# Side-chain preferences at a nanobody interface

The target is a gamma-butyrobetaine hydroxylase-like N-terminal domain-containing protein from Pseudomonadota. The site spans a strand near its N-terminus, the flanking loops and an adjacent hydrophobic patch.

Target sequence: MNPVPSEIRLSSARDMLTLTFSEHVYELSAEYLRVCSPSAEVRGHGGDWKTIAGKKSVRITAIKPVGHYAVCLHFSDGHRSGIYSWEVLYDLAQHHEQYWQRYLHALNDQELSRE

Starting nanobody (VHH) sequence: QVQLQESGGGLVQAGGSLRLSCTTSGFTDDIFAMSWFRQAPGEEREFVGAIQWFSSNADYADSVKGRFTISRDNAKNTFYLQMNSLKTEDTAVYYCAASDFYVDGNRREYDYWGQGTQVTVSS

Predicted starting complex, target first:
Amino acid sequence: MNPVPSEIRLSSARDMLTLTFSEHVYELSAEYLRVCSPSAEVRGHGGDWKTIAGKKSVRITAIKPVGHYAVCLHFSDGHRSGIYSWEVLYDLAQHHEQYWQRYLHALNDQELSRE
Amino acid sequence: QVQLQESGGGLVQAGGSLRLSCTTSGFTDDIFAMSWFRQAPGEEREFVGAIQWFSSNADYADSVKGRFTISRDNAKNTFYLQMNSLKTEDTAVYYCAASDFYVDGNRREYDYWGQGTQVTVSS
Repeated sequence: MNPVPSEIRLSSARDMLTLTFSEHVYELSAEYLRVCSPSAEVRGHGGDWKTIAGKKSVRITAIKPVGHYAVCLHFSDGHRSGIYSWEVLYDLAQHHEQYWQRYLHALNDQELSRE
Repeated sequence: QVQLQESGGGLVQAGGSLRLSCTTSGFTDDIFAMSWFRQAPGEEREFVGAIQWFSSNADYADSVKGRFTISRDNAKNTFYLQMNSLKTEDTAVYYCAASDFYVDGNRREYDYWGQGTQVTVSS
């Protein structure tokens, strides 16, 4: 069972989202959330997530409620198609190191950059 | 487009209790956060507390922790501030505010503000 967050807080620089699940606090960068977006752009196929380059400086410009089960994050590059359910946010928080390293390796393998 | 209306202010003796209400109306998509602020004469507006729409837990300023409680009734589009153990320094105009997101830091960005309700705590 995935917990519901007790708090979602955006940094004043708009580049870091802080999630609180029960007693645990997770900090997820806007870049990480953008490149792992649960959107058709990133996850529209049944296989590995698409590698999205050039997002080091992306910021979150809005957090829109979706019922009581998700948020839609709007990003400074115009991306706004990801619906981040509490389950997705928890998965991203729990597996941050795994997903981040996988992304960095994919960038390197494709000779792409975070810049 | 969102309208906020506070009610429940008044005169109360120190040690007493008071409950403020903030009713939302107009077109609202789900508002991300609702908060209470207060402003005493000659002072800057002070954060009191806030609650996010999905959460039963509120965040409070240190000056009111343990004495004030924020809650909401989604069926009535109403958001409450229960104030207990009131002190004369709690005297202020209390404002409710609403925002599309909750930003870290002392100052929070809020898109919609009520007109305020006076709370006066007599000694």

Every structure and effect described here comes from computational prediction of the interface, not from measurement. Numbering is sequential along each chain and follows no antibody scheme.

At the start, binder Phe32 in CDR1 rests on target Ile8 and Ile63. In CDR2, Gln52 hydrogen-bonds to the backbone of target Ile8, while Trp53 and Phe54 cover a patch including target Pro5, Pro65, Val71 and Trp86. CDR3 makes backbone hydrogen bonds with target Leu10 and salt bridges with target Arg9 and Arg14. Each variant is built on the current lead, initially this design.

## 1. Ala33Val + Tyr102Ile + Arg108Gly

These swaps are predicted to boost binding, and the variant becomes the current lead. Binder Tyr102 lies against target Arg9 and pairs with the Leu10 backbone, whereas isoleucine only grazes target Ile8 and Leu10. Binder positions 33 and 108 make no stable contact before or after. Elsewhere, binder Trp53 gains contact with target His68, and binder Phe101 with target Thr61. The loops may settle better, but the contacts do not clearly explain the gain.

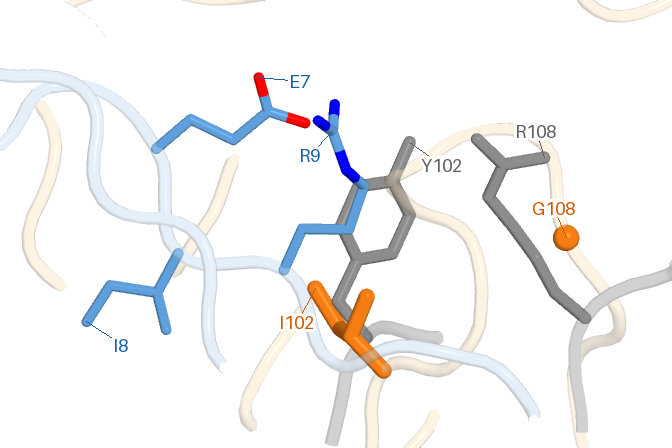
Tyr102Ile and Arg108Gly with target Glu7, Ile8 and Arg9, showing old side chains in gray, new ones in orange and target residues in blue. Dashes in these pictures mark polar contacts in a single prediction; a bond that most other predictions lack is treated as absent in the text.

## 2. Asp29Val + Asp104Tyr + Gly105His

This variant is predicted to bind far more weakly and is set aside. In the current lead, binder Asp29 skims target Pro65, binder Asp104 shares a backbone hydrogen bond with target Leu10, and binder Gly105 brushes target Glu7 and Arg9. The variant cannot be placed reliably, so its contacts are unknown. Two new rings may crowd CDR3 beside the target strand.

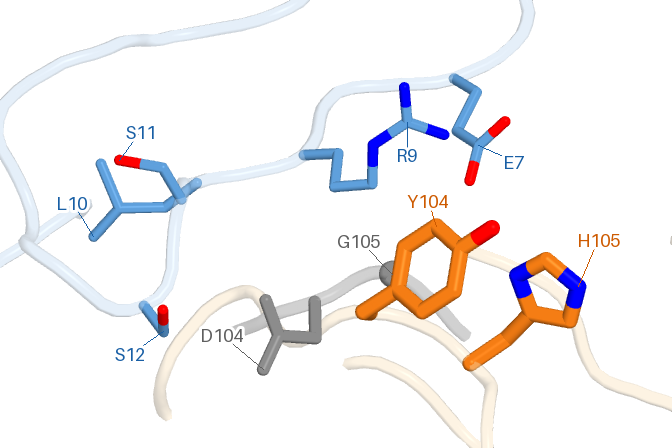
Asp104Tyr and Gly105His, overlaid on the earlier pose, with target Glu7, Arg9 and Leu10.

## 3. Asp29Phe + Val103Ile + Gly108Ser

Together, these swaps are predicted to diminish binding sharply, so the current lead stands. Beforehand, binder Val103 contacts target Ser12, binder Asp29 only just reaches target Pro65, and Gly108 has no regular partner. No dependable complex emerges afterward. As in variant 2, a hydrophobic residue replaces Asp29, which might disturb CDR1, but such sparse contacts cannot account for the loss.

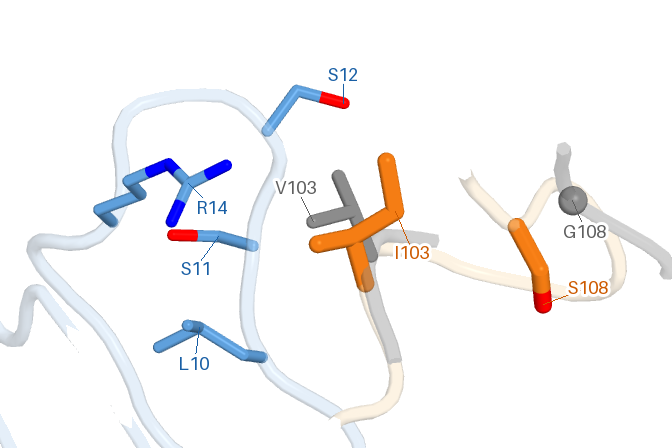
Val103Ile and Gly108Ser with target Leu10, Ser12 and Arg14.

## 4. Phe32Arg + Phe101Thr + Val103Ile

The resulting nanobody is predicted to bind far more tightly, and all three swaps pass into the current lead. Binder Ile103 keeps valine's contact with target Ser12 and adds target Leu10, a suitable partner for a longer aliphatic chain. Binder Arg32 lies on target Pro65, where phenylalanine meets Ile8 and Ile63. Binder Thr101 gives up phenylalanine's packing on target Leu10, Arg14 and Thr61 through Ile63.

Binder Ile102 now sits against target Ile8 and Ile63 and bonds to the Leu10 backbone. In CDR2, Trp53 gains target Ile8 while releasing Gly67 and His68, and Phe54 trades target Glu7 for Val4 and His68. Removing two rings may let the isoleucines reach the hydrophobic surface, although no swap can be credited alone.

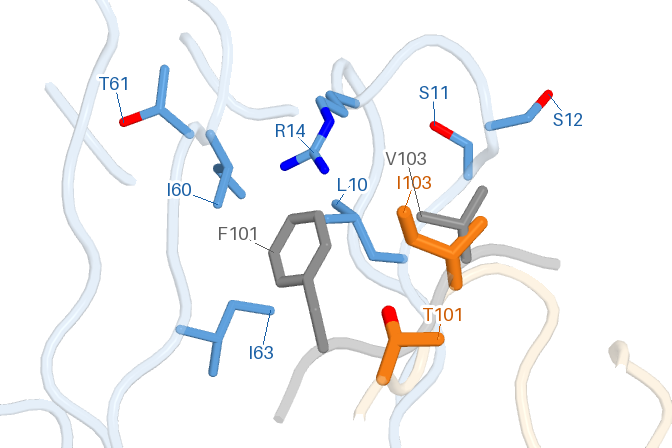
Val103Ile and Phe101Thr with target Leu10, Ser12, Arg14, Thr61 and Ile63.

## 5. Phe54His + Ser55Arg + Ile102Pro

This combination is predicted to diminish binding greatly and is dropped. Binder Phe54 normally nestles among target Val4, Pro5, Ile8, His68 and Trp86, while binder Ser55 grazes target Pro5 and Ser6. The variant has no trustworthy pose. Histidine is probably too polar for this patch, and proline, which lacks an amide hydrogen, could upset CDR3 backbone pairing with target Leu10.

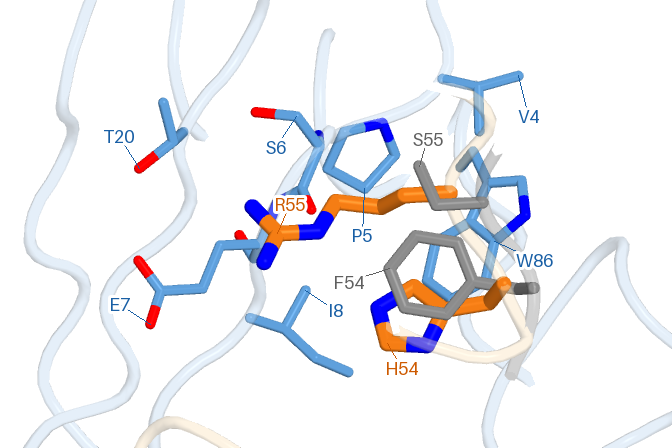
Phe54His and Ser55Arg, superimposed on the earlier pose, with target Val4, Pro5, Ser6 and Trp86.

## 6. Trp53Leu + Phe54Leu + Asn106His

With these swaps the binder is predicted to bind much more weakly, and none is kept. They remove both CDR2 rings, including Trp53 from target Ile8, Pro65 and Val71, and replace binder Asn106, which hydrogen-bonds to target Glu7. The new arrangement is uncertain. Leucine retains hydrophobicity but may be too small to cover the same surface.

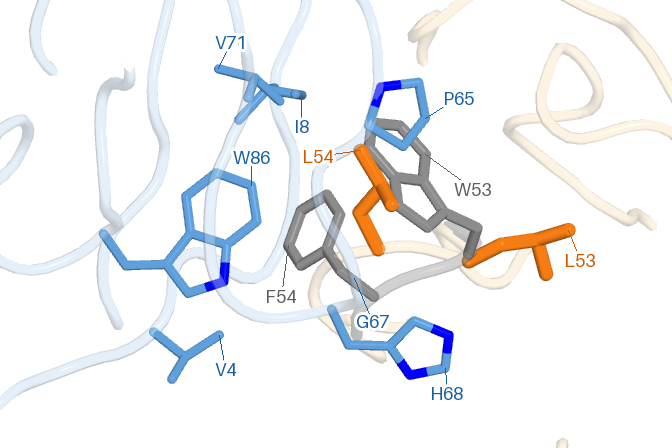
Trp53Leu and Phe54Leu, placed on the earlier pose, with target Ile8, Pro65, Val71 and Trp86.

## 7. Trp53Tyr + Phe54Ala + Ile102Tyr

These changes are predicted to diminish binding severely, leaving the current lead in place. Alanine removes the binder ring that meets target Trp86, and tyrosines put hydroxyl groups where binder Trp53 and Ile102 share target Ile8. Poorer hydrophobic fit is a plausible cause, though no reliable complex is available to show it.

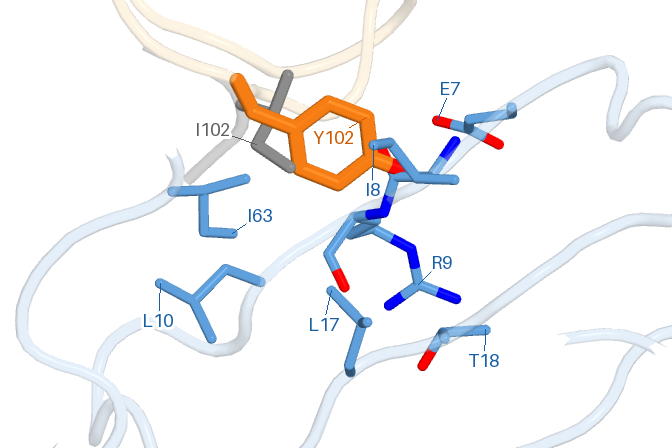
Ile102Tyr, overlaid on the earlier pose, with target Ile8, Leu10 and Ile63.

## 8. Trp53Leu + Asp104Trp + Gly105Val

Predicted to bind far more weakly, this variant is discarded. It shrinks the binder side chain covering target Pro65 and Val71 and enlarges two CDR3 residues beside target Glu7 through Leu10. Its own contacts are unresolved. Asp104 bonds through its backbone, so added bulk here may matter by changing the loop's shape.

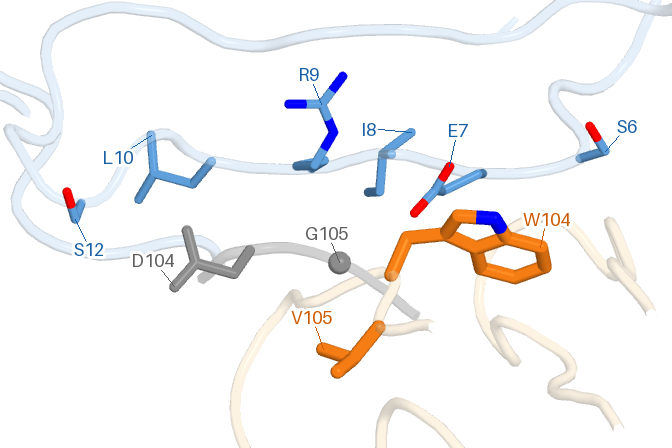
Asp104Trp and Gly105Val, set on the earlier pose, with target Glu7, Ile8, Arg9 and Leu10.

## 9. Arg32Phe + Ile102Tyr + Gly105Leu

The three swaps are predicted to diminish binding strongly and are not retained. Binder Phe32 keeps target Pro65 and adds Ile63. Binder Tyr102 contacts target Arg9, Leu10 and Ile63, with hydrogen bonds to the last two, but leaves Ile8. Binder Leu105 loses glycine's light contact with the strand.

Binder Gln52 and Trp53 also stop packing against target Ile8, although Trp53 gains target Gly67 and Trp86. The new interactions apparently cannot compensate for the reduced packing around Ile8.

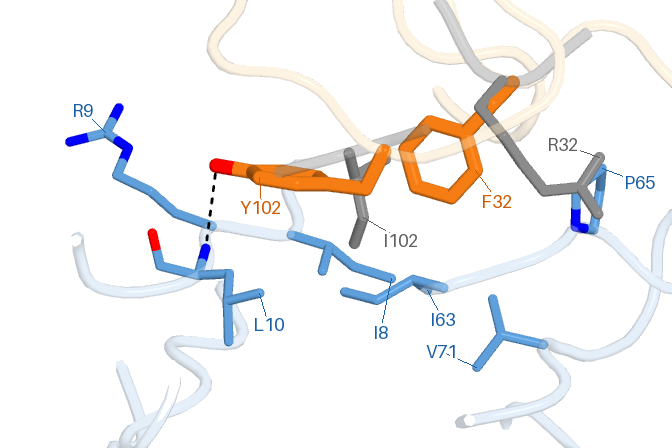
Ile102Tyr and Arg32Phe, with the old binder laid onto the new pose, beside target Ile8, Leu10, Ile63 and Pro65.

## 10. Ile102Tyr + Ile103Tyr + Gly105Leu

Here the nanobody is predicted to bind much more weakly, and the current lead is unchanged. The two binder isoleucines normally cover target Ile8, Ile63, Leu10 and Ser12, but their replacements yield no convincing pose. Three larger side chains may prevent CDR3 from lying close to the strand.

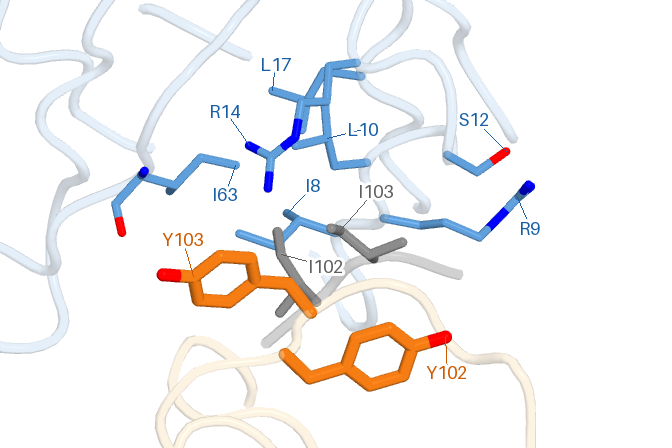
Ile102Tyr and Ile103Tyr, superimposed on the earlier pose, with target Ile8, Leu10, Ser12 and Ile63.

## 11. Arg32Ser + Ile102Val + Ile103Glu

This set is predicted to diminish binding substantially and is not carried forward. Binder Ser32 loses target Pro65, while binder Val102 keeps target Ile8 and Ile63. Binder Glu103 exchanges packing on target Leu10 and Ser12 for a salt bridge with target Arg14, plus packing and a hydrogen bond at Ile63.

Backbone pairing with target Leu10 moves from binder residues 102 and 104 to 103, suggesting a shifted strand register. CDR2 gains hydrogen bonds to target Val4 and Pro5, but its Trp53 loses target Ile8 and Val71. The added polar contacts seem a poor trade.

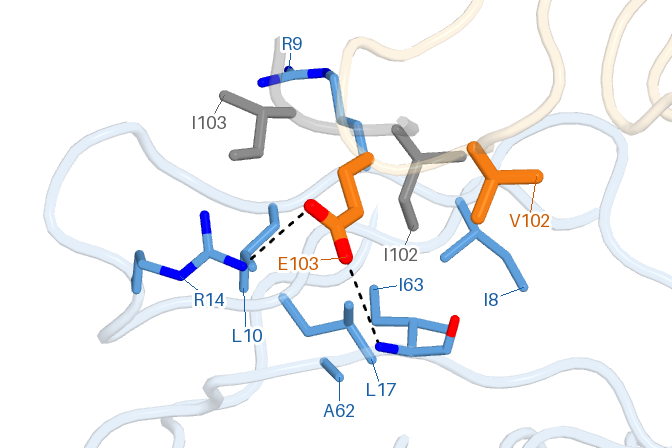
Ile103Glu and Ile102Val with target Ile8, Leu10, Arg14 and Ile63.

## 12. Trp53Tyr + Asn57Gln + Gly105Arg

The variant is predicted to bind far more weakly, so the current lead remains. Binder Asn57 only brushes target Ser6, making the other swaps likelier causes, although the new contacts cannot be established. Tyrosine offers target Pro65 and Val71 less surface than tryptophan, and binder Arg105 would bring bulk and like charge near target Arg9.

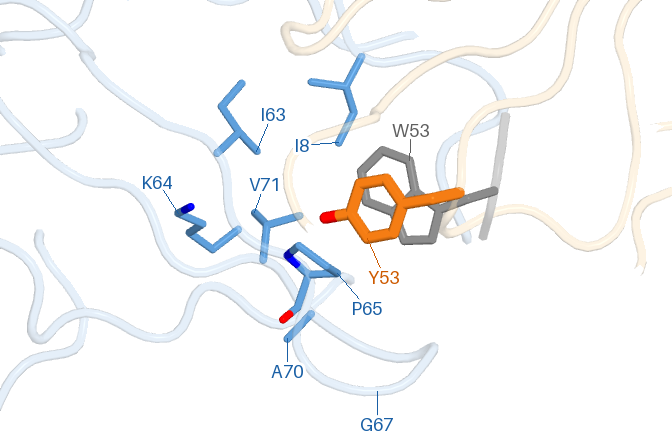
Trp53Tyr with target Ile8, Pro65, Gly67 and Val71.

## 13. Gln52Lys + Phe54His + Ile102Ser

These swaps are predicted to diminish binding steeply and are left behind. All three original binder residues lie against target Ile8, with Gln52 also bonding to its backbone. No well-defined complex results. Lysine cannot accept hydrogen bonds as glutamine's amide can, and histidine and serine would probably shield Ile8 less well.

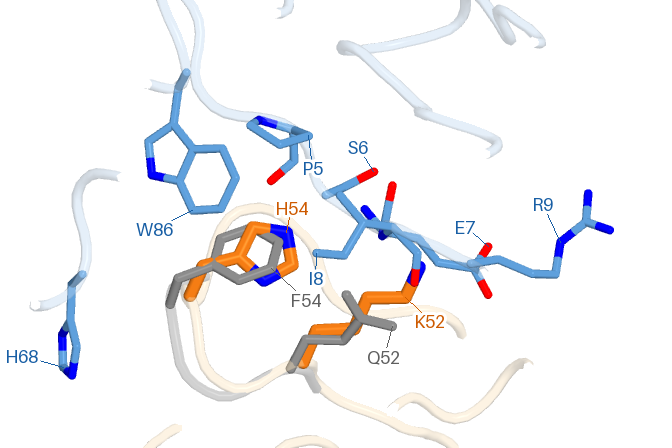
Phe54His and Gln52Lys, overlaid on the earlier pose, with target Glu7, Ile8, His68 and Trp86.

## 14. Phe54Leu + Ser55His + Ile103Arg

This design is predicted to bind much more weakly and is not adopted. It removes the binder ring beside target Trp86, enlarges a residue skimming target Pro5 and Ser6, and puts a charge where isoleucine meets target Leu10. Its placement is uncertain, but hydrophobic packing may suffer in both CDR2 and CDR3.

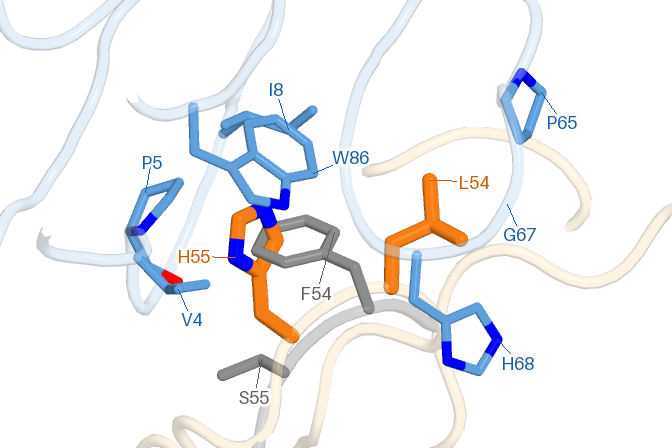
Phe54Leu and Ser55His, placed on the earlier pose, with target Val4, Pro5, His68 and Trp86.

## 15. Arg32Leu + Ser55Asn + Asn106Asp

Jointly, the swaps are predicted to diminish binding greatly, and the current lead holds. Binder Leu32 contacts target Ile63 as well as Pro65, binder Asn55 bonds to the backbone of target Ser6, and binder Asp30 gains a salt bridge with target Lys64.

However, binder Asp106 loses asparagine's packing and hydrogen bond with target Glu7, plausibly through charge repulsion. Binder Phe54 loses target Val4, and binder Trp53 exchanges target Ile8 for Gly67 and Trp86, as in variant 9.

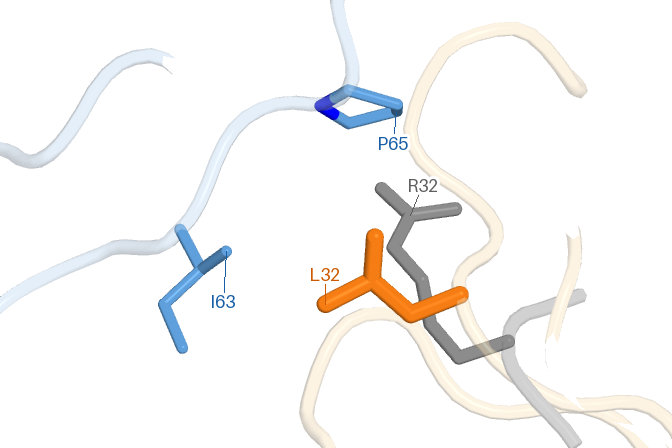
Arg32Leu with target Ile63 and Pro65.

## 16. Trp53His + Phe54Tyr + Ile102Met

This variant is predicted to bind far more weakly and is set aside. Each replaced binder residue contacts target Ile8 in the current lead, and no reliable pose survives the swaps. More polar rings may suit the patch poorly, while flexible methionine may not reproduce isoleucine's compact fit.

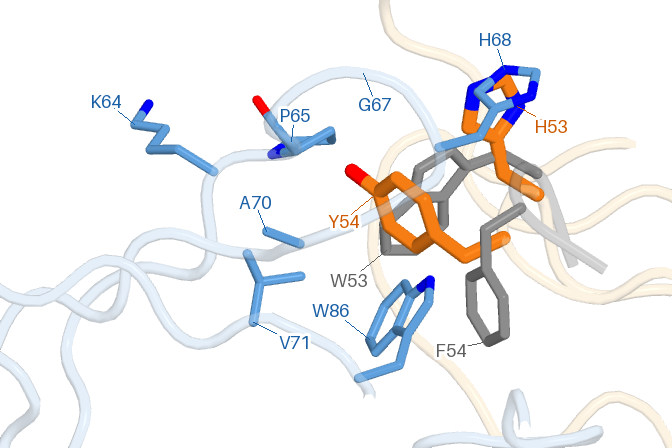
Phe54Tyr and Trp53His, set on the earlier pose, with target Pro65, His68, Val71 and Trp86.

## What the target wants from a binder

The best design is variant 4, which is predicted to bind far more tightly than the start, with a confidently modelled interface. It carries Phe32Arg + Ala33Val + Phe101Thr + Tyr102Ile + Val103Ile + Arg108Gly.

Final sequence: QVQLQESGGGLVQAGGSLRLSCTTSGFTDDIRVMSWFRQAPGEEREFVGAIQWFSSNADYADSVKGRFTISRDNAKNTFYLQMNSLKTEDTAVYYCAASDTIIDGNRGEYDYWGQGTQVTVSS

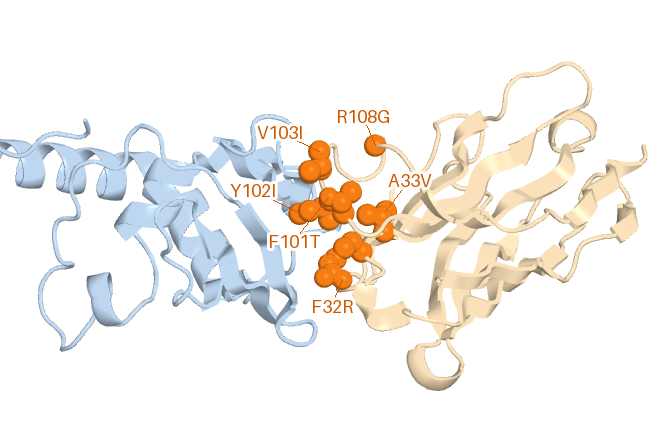
The final complex, with the target in pale blue, the binder in pale orange and side chains that differ from the start as orange spheres.

The predictions favor a binder that surrounds target Ile8 and pairs with the backbone around it. In CDR2, this means an amide at Gln52 and large hydrophobic rings at Trp53 and Phe54. In CDR3, it means branched aliphatic residues, with Ile102 against target Ile8 and Ile63, and Ile103 against target Leu10 and Ser12. Binder Ile102 and Asp104 supply backbone hydrogen bonds to target Leu10, followed by a small Gly105 and a neutral Asn106 beside target Glu7. Binder Arg32 on target Pro65 and a small residue at binder position 101 accompany this arrangement.

The predictions disfavor smaller or more polar residues at binder positions 53 and 54, added bulk at 102 through 105, charge at 103 and an acid at 106. Because swaps always come in groups, these preferences remain inferences. Extra hydrogen bonds or salt bridges do not appear worth the loss of packing around target Ile8.